Mutating a nanobody against a Planctomycetota histidine kinase

The target was a histidine kinase from a Planctomycetota bacterium, possibly a single domain of it.

Target sequence: MKRQTDAHLEALKQELRVTINELNLLHHPVYPGDPKRIREMELMVAELRQAIGERRALLNAPAPSTPHPG

Starting nanobody, numbered sequentially rather than by an antibody scheme: EVQLVESGGGLVQAGGSLRLSCVASGIISRTSDMAWYRQPPGNERDWVATIIGRLILYADSVKGRFTVSRDNAKNTLYLQMNSLEPEDTATYYCWDDSRRIWGQGTLVTVSS

Computed backbone of the complex, before any changes:
Amino acid sequence: MKRQTDAHLEALKQELRVTINELNLLHHPVYPGDPKRIREMELMVAELRQAIGERRALLNAPAPSTPHPG
Amino acid sequence: EVQLVESGGGLVQAGGSLRLSCVASGIISRTSDMAWYRQPPGNERDWVATIIGRLILYADSVKGRFTVSRDNAKNTLYLQMNSLEPEDTATYYCWDDSRRIWGQGTLVTVSS
């Protein structure tokens, strides 16, 4: 097992950060965003958090067997 | 029989394009969280791209050149590969996160 960063996990974490930053801008007190856009971004945050958790769990598990044909 | 079946691989010259398909068959074909990976000859499987709901994420090495799309009516995930380079030579695999299963793979060979 490599002790290096996992590119998939890092991409998920980066996208979460970007999405949260954009969501915060949509909650601007003077120029609030479209409510549909806010709900969509909240869903994206939830999906990203779940995917990050699932990826971390997979990376911490014992080496899984590879798929076999048939 | 539950399977992911990739197709569309082949031999192509550098600079060329290919479109891969991954058809999900069987009783649990849900396409909400799926991914493409690739395994270059003699190397480990590398992450290529992931689709999560409406989000599509790409590895840096393919960003701008590869595009993922999905046809939910056909239970099919696509990988459009443009501007192919010899370093893209690999067996490409589809991954279904909900079942934790791999497809059998489709070979892409990019010649210089």

Every structure and binding outcome here was predicted by computation, and none was measured.

The first candidate carried I52V in the binder's CDR2, and predicted affinity stayed about level. I52 had only grazed the target's L12, E47, L48 and A51, while the shorter valine rested against E47 and A51. Trimming a side chain at such a loose contact apparently mattered little, and the starting design remained the running best.

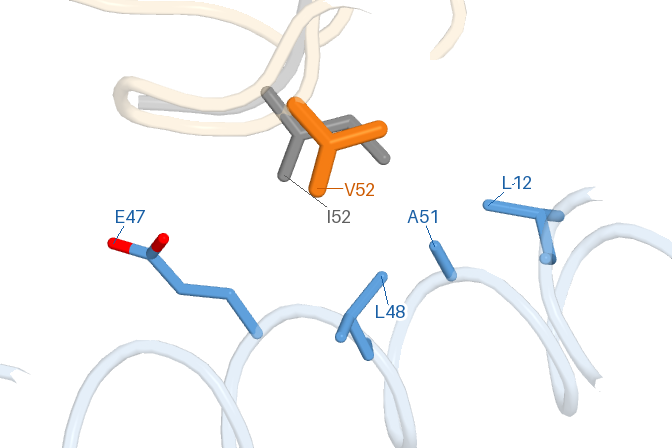
I52V beside target L12, E47, L48 and A51, with the old side chain in gray, the new one in orange and target residues in blue. Each close-up shows one of several predicted models, with close polar atoms joined by dashes; the text follows the consensus of the predictions, so the two can differ.

With L57G, also in CDR2, predicted affinity fell sharply. The leucine had lain against A11, L12 and E15 on a target helix, and without it the model could not place the binder reliably. Glycine has no side chain to cover that largely nonpolar patch, which probably explained the loss.

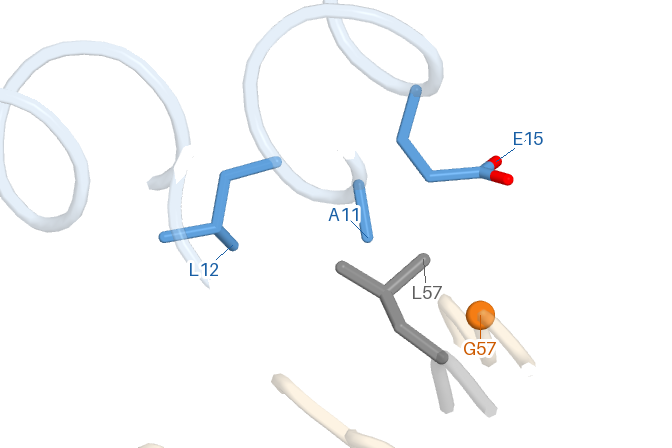
L57G with target A11, L12 and E15.

L57P came out far behind the starting design in the prediction, again without a dependable binding mode. Proline is nonpolar, but its ring folds back onto the backbone, restricting it and removing an amide hydrogen. It was probably a poor substitute for a leucine reaching toward the target's A11, L12 and E15.

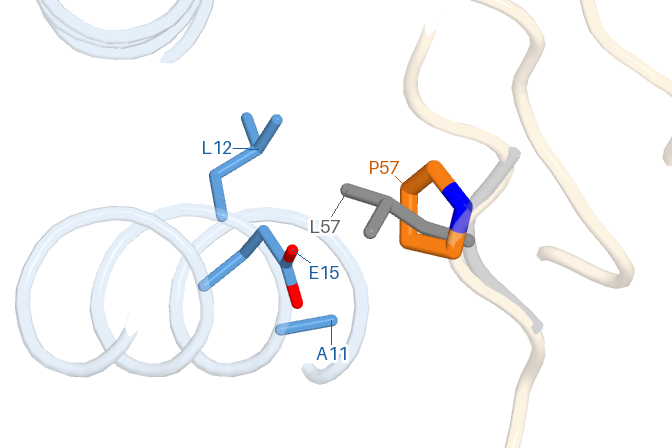
L57P laid onto the earlier design's pose, with target A11, L12 and E15.

The CDR2 mutation T50V made the nanobody much less likely to bind, by the model. T50 had touched the target's H8 and hydrogen-bonded to it, and the valine variant had no convincing placement. Valine is nearly the same shape as threonine, with a methyl in place of the hydroxyl, so the result pointed to a need for a polar partner at this histidine.

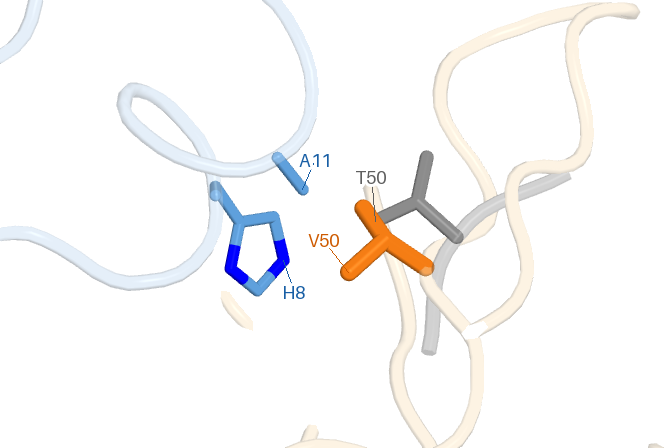
T50V with target H8 and A11.

T50I and I52W came together, and predicted affinity was far lower. No trustworthy complex emerged. Isoleucine, like valine, could not hydrogen-bond to the target's H8, and tryptophan may have been too large for the space near L12 and A51. The pair did not separate those effects, and the starting design stayed in place.

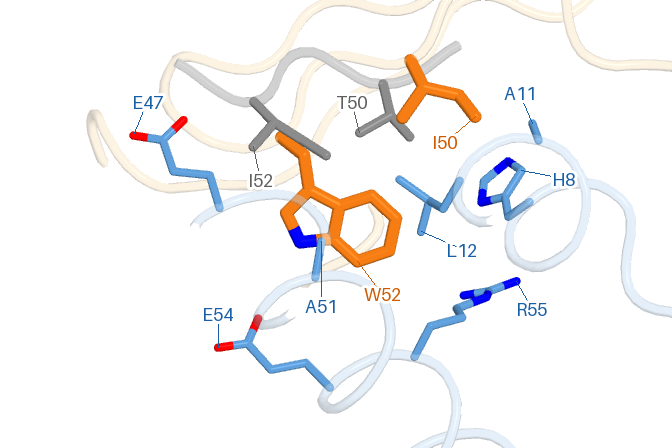
T50I and I52W with target H8, A11, L12, E47, A51, E54 and R55.

Predicted affinity rose with L55I in CDR2. The leucine had sat against the target's M44 and L48; isoleucine kept those contacts and also reached E15, while the binder's W102 picked up a contact with P69 near the target's C-terminus. Branching closer to the backbone may have fitted this hydrophobic patch better. The candidate became the running best.

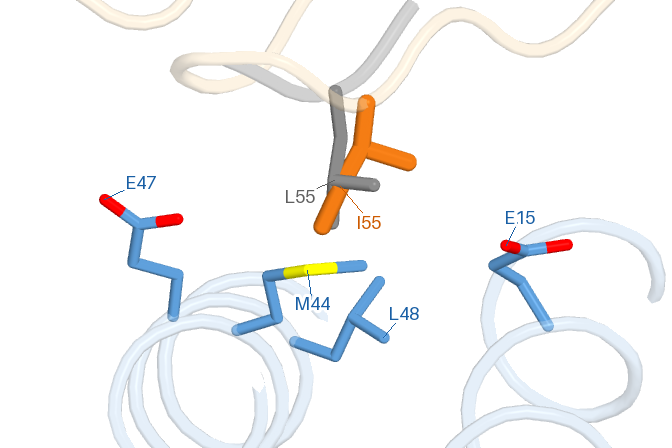
L55I with target E15, M44, E47 and L48.

The next candidate added G53N in CDR2 and D97E in CDR3, and it came out ahead in the prediction. G53 had hardly met the target's E47, whereas the asparagine hydrogen-bonded to it. D97 had skimmed the target's E54 and L58, and in the starting design had sat close to the like charge of E54. The longer glutamate lay against the target's R55 and formed a salt bridge with it.

The binder also settled differently. Its W95 met target L58 and its S98 hydrogen-bonded to target E54, while I52 lost a contact with E47 and I55 its contact with E15. Both new side chains had found complementary partners, but neither could be credited alone. Both were carried forward.

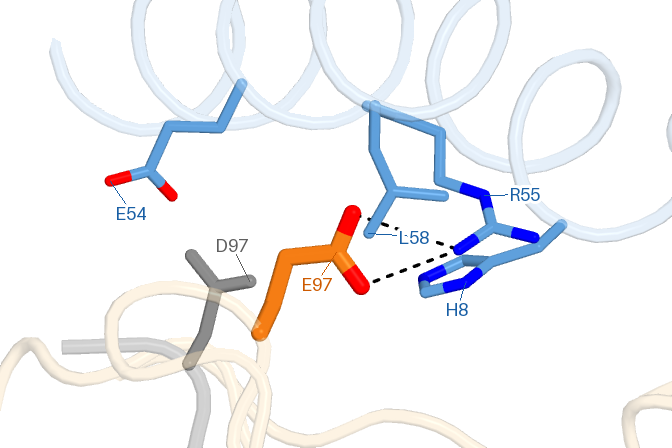
D97E with target H8, E54, R55 and L58.

Adding D33Q in CDR1 made the binder more likely to bind, by the model. The aspartate had made only glancing contact with the target's H8, A51 and E54. Glutamine hydrogen-bonded to H8, E54 and the backbone of A51, and also nestled against A51. Its longer, neutral side chain can both donate and accept hydrogen bonds, which probably let it link the two helices while removing a negative charge near E54. This became the running best.

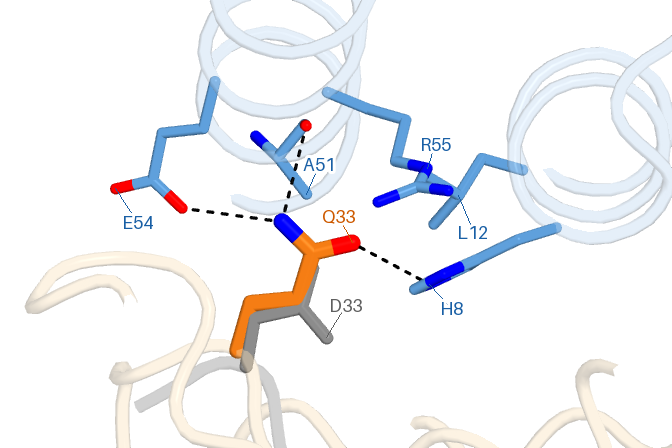
D33Q with target H8, L12, A51, E54 and R55.

For S98K with R100Y, both in CDR3, predicted affinity dropped steeply. The serine's hydrogen bond to target E54 disappeared, and lysine found no lasting partner. Tyrosine lay against target L58, as the arginine had. The binder's Q33 also lost its hold on A51 and E54, so the disturbance reached beyond the mutated loop, though it could not be assigned to either mutation. Neither was kept.

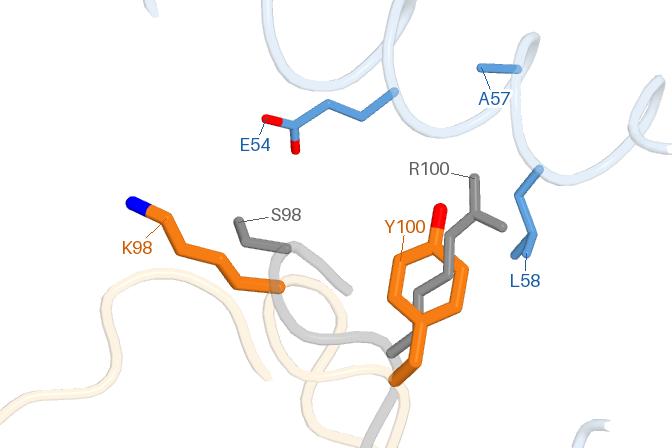
S98K and R100Y with target E54, A57 and L58.

R30L in CDR1 came out behind the running best in the prediction. Neither arginine nor leucine made a persistent contact with the target, yet the binder's Q33 lost its hydrogen bonds to H8, E54 and the A51 backbone. The effect seemed indirect, perhaps through the shape of the loop carrying Q33, and the mutation was dropped.

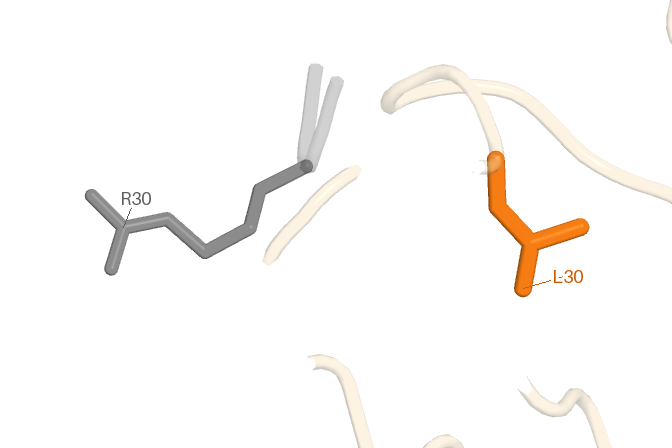
R30L, with the old binder laid onto the new pose and no target residue near enough to draw.

With S98R alone, predicted affinity was lower. One might expect arginine to pair with the target's E54, but it gave up the serine's hydrogen bond and formed no stable contact in return. Together with the lysine candidate, this suggested that a long, positive side chain was poorly placed here, despite the nearby acid.

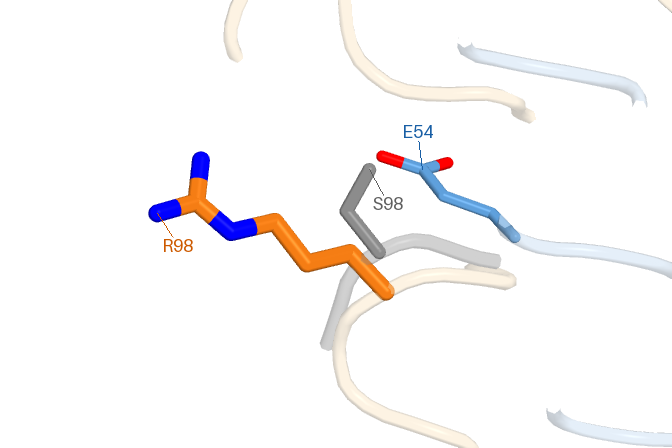
S98R with target E54.

I52E left the binder far less likely to bind, by the model, which could not settle on a complex. The isoleucine had only brushed the target's L12, E47 and A51. Glutamate would bring a negative charge next to E47 and into otherwise nonpolar surroundings, a plausible reason why it was costly where valine had been tolerated.

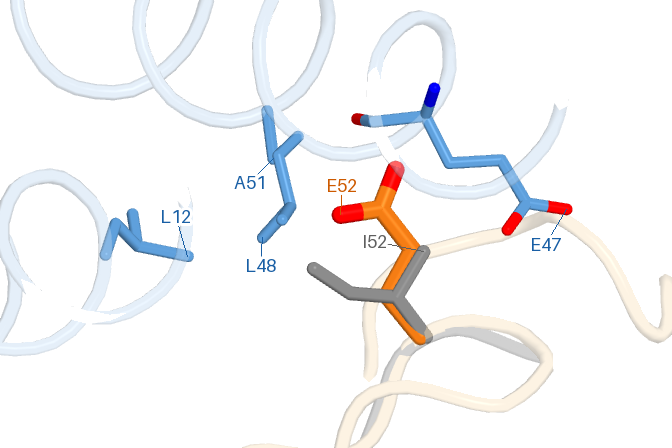
I52E laid onto the earlier design's pose, with target L12, E47, L48 and A51.

S98G left predicted affinity essentially unchanged, and the running best kept its serine. Glycine was barely in reach of the target's E54 and lacked the serine's hydrogen bond, so that bond was apparently dispensable. The trouble with arginine had therefore probably come from the bulk or charge it introduced.

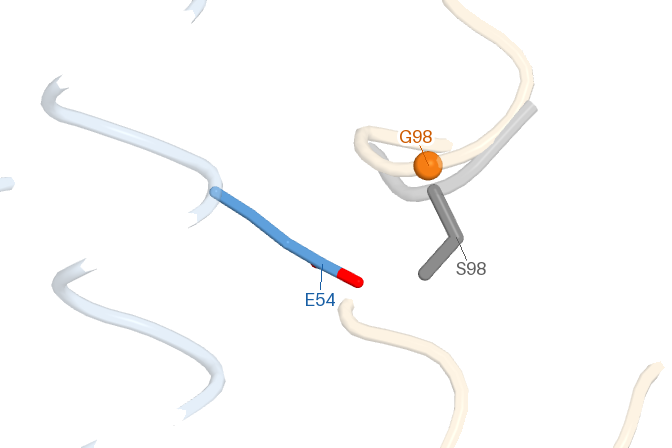
S98G with target E54.

Predicted affinity fell a long way with L57F. Phenylalanine still touched the target's A11 and L12 but no longer E15, and the binder moved. Its Q33 lost H8 and A51 and gained a hydrogen bond to target R55, while its I52 met H8 and its I55 met L12. The larger, flat ring seemed to fit only by displacing the binder, and the new contacts did not compensate.

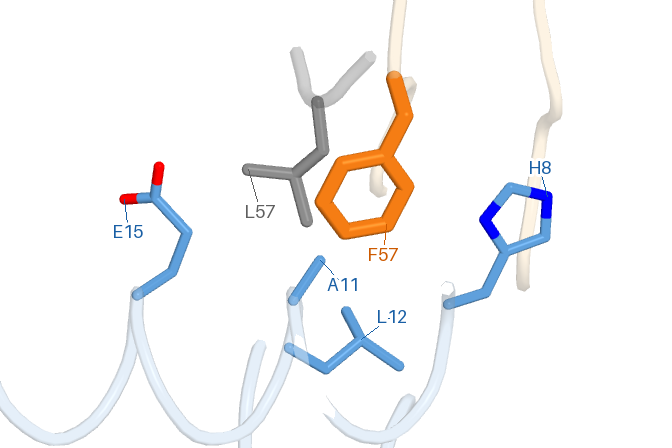
L57F with target H8, A11, L12 and E15.

L57V came out about even with the running best in the prediction and was not adopted. Valine kept the leucine's contacts with target A11 and E15 but did not reach L12. Set beside glycine, proline and phenylalanine, it suggested that the site needed a branched aliphatic side chain of modest size, with some latitude in length.

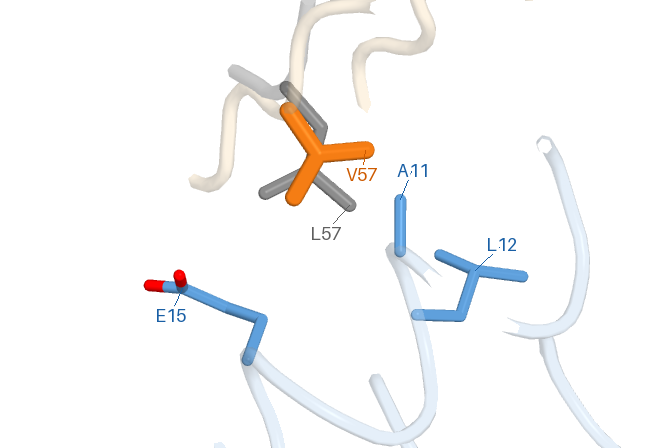
L57V with target A11, L12 and E15.

Combining I52L with L57W gave much lower predicted affinity, and the binder's position became uncertain. Tryptophan may have crowded the target's A11, L12 and E15, in line with the phenylalanine result. I52L was a conservative swap at a light contact, but it was never tried alone, so its share was unknown. Both were discarded.

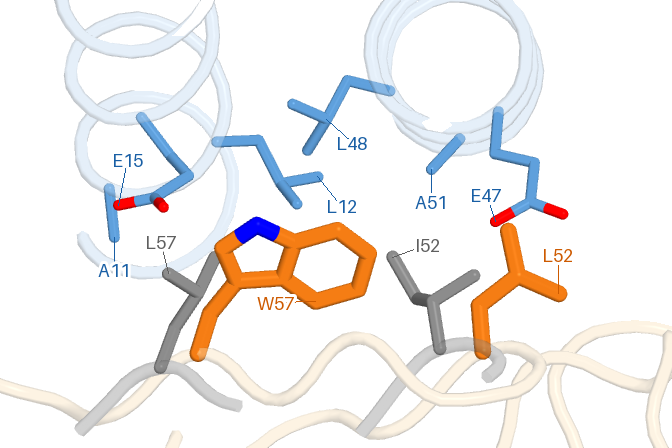
I52L and L57W with target A11, L12, E15, E47, L48 and A51.

The best design overall carried D33Q, G53N, L55I and D97E. It came out far ahead of the start in the prediction, although confidence in its modelled interface was only moderate.

Final sequence: EVQLVESGGGLVQAGGSLRLSCVASGIISRTSQMAWYRQPPGNERDWVATIINRIILYADSVKGRFTVSRDNAKNTLYLQMNSLEPEDTATYYCWDESRRIWGQGTLVTVSS

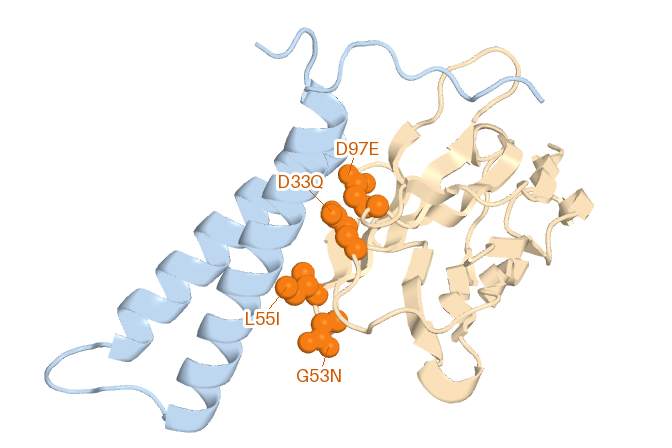
The whole final complex, with the target in pale blue, the binder in pale orange and side chains that differ from the start as orange spheres.

For this helical surface, the predictions favored hydrogen-bonding partners around the target's H8, supplied by the binder's Q33, T50 and framework Y37. Q33 also reached target A51 and E54. They favored modest, branched aliphatic side chains on the nonpolar patches: leucine or valine at binder position 57 against A11, isoleucine at 55 against M44 and L48, and isoleucine or valine at 52. The binder's N53 and E97, favored as a pair, offered an amide to target E47 and an acid to target R55. Binder position 98 did best when small. Framework W47 covered target A7, H8 and A11, and the binder's W95 and R100 covered target L58, though none of these was tested alone.

In the binder, the predictions argued against losing the hydroxyl at 50, placing an acid at 52, using glycine, proline or an aromatic ring at 57, and putting a long, positive side chain at 98. They also favored keeping R30 over leucine, even though it had no lasting contact with the target.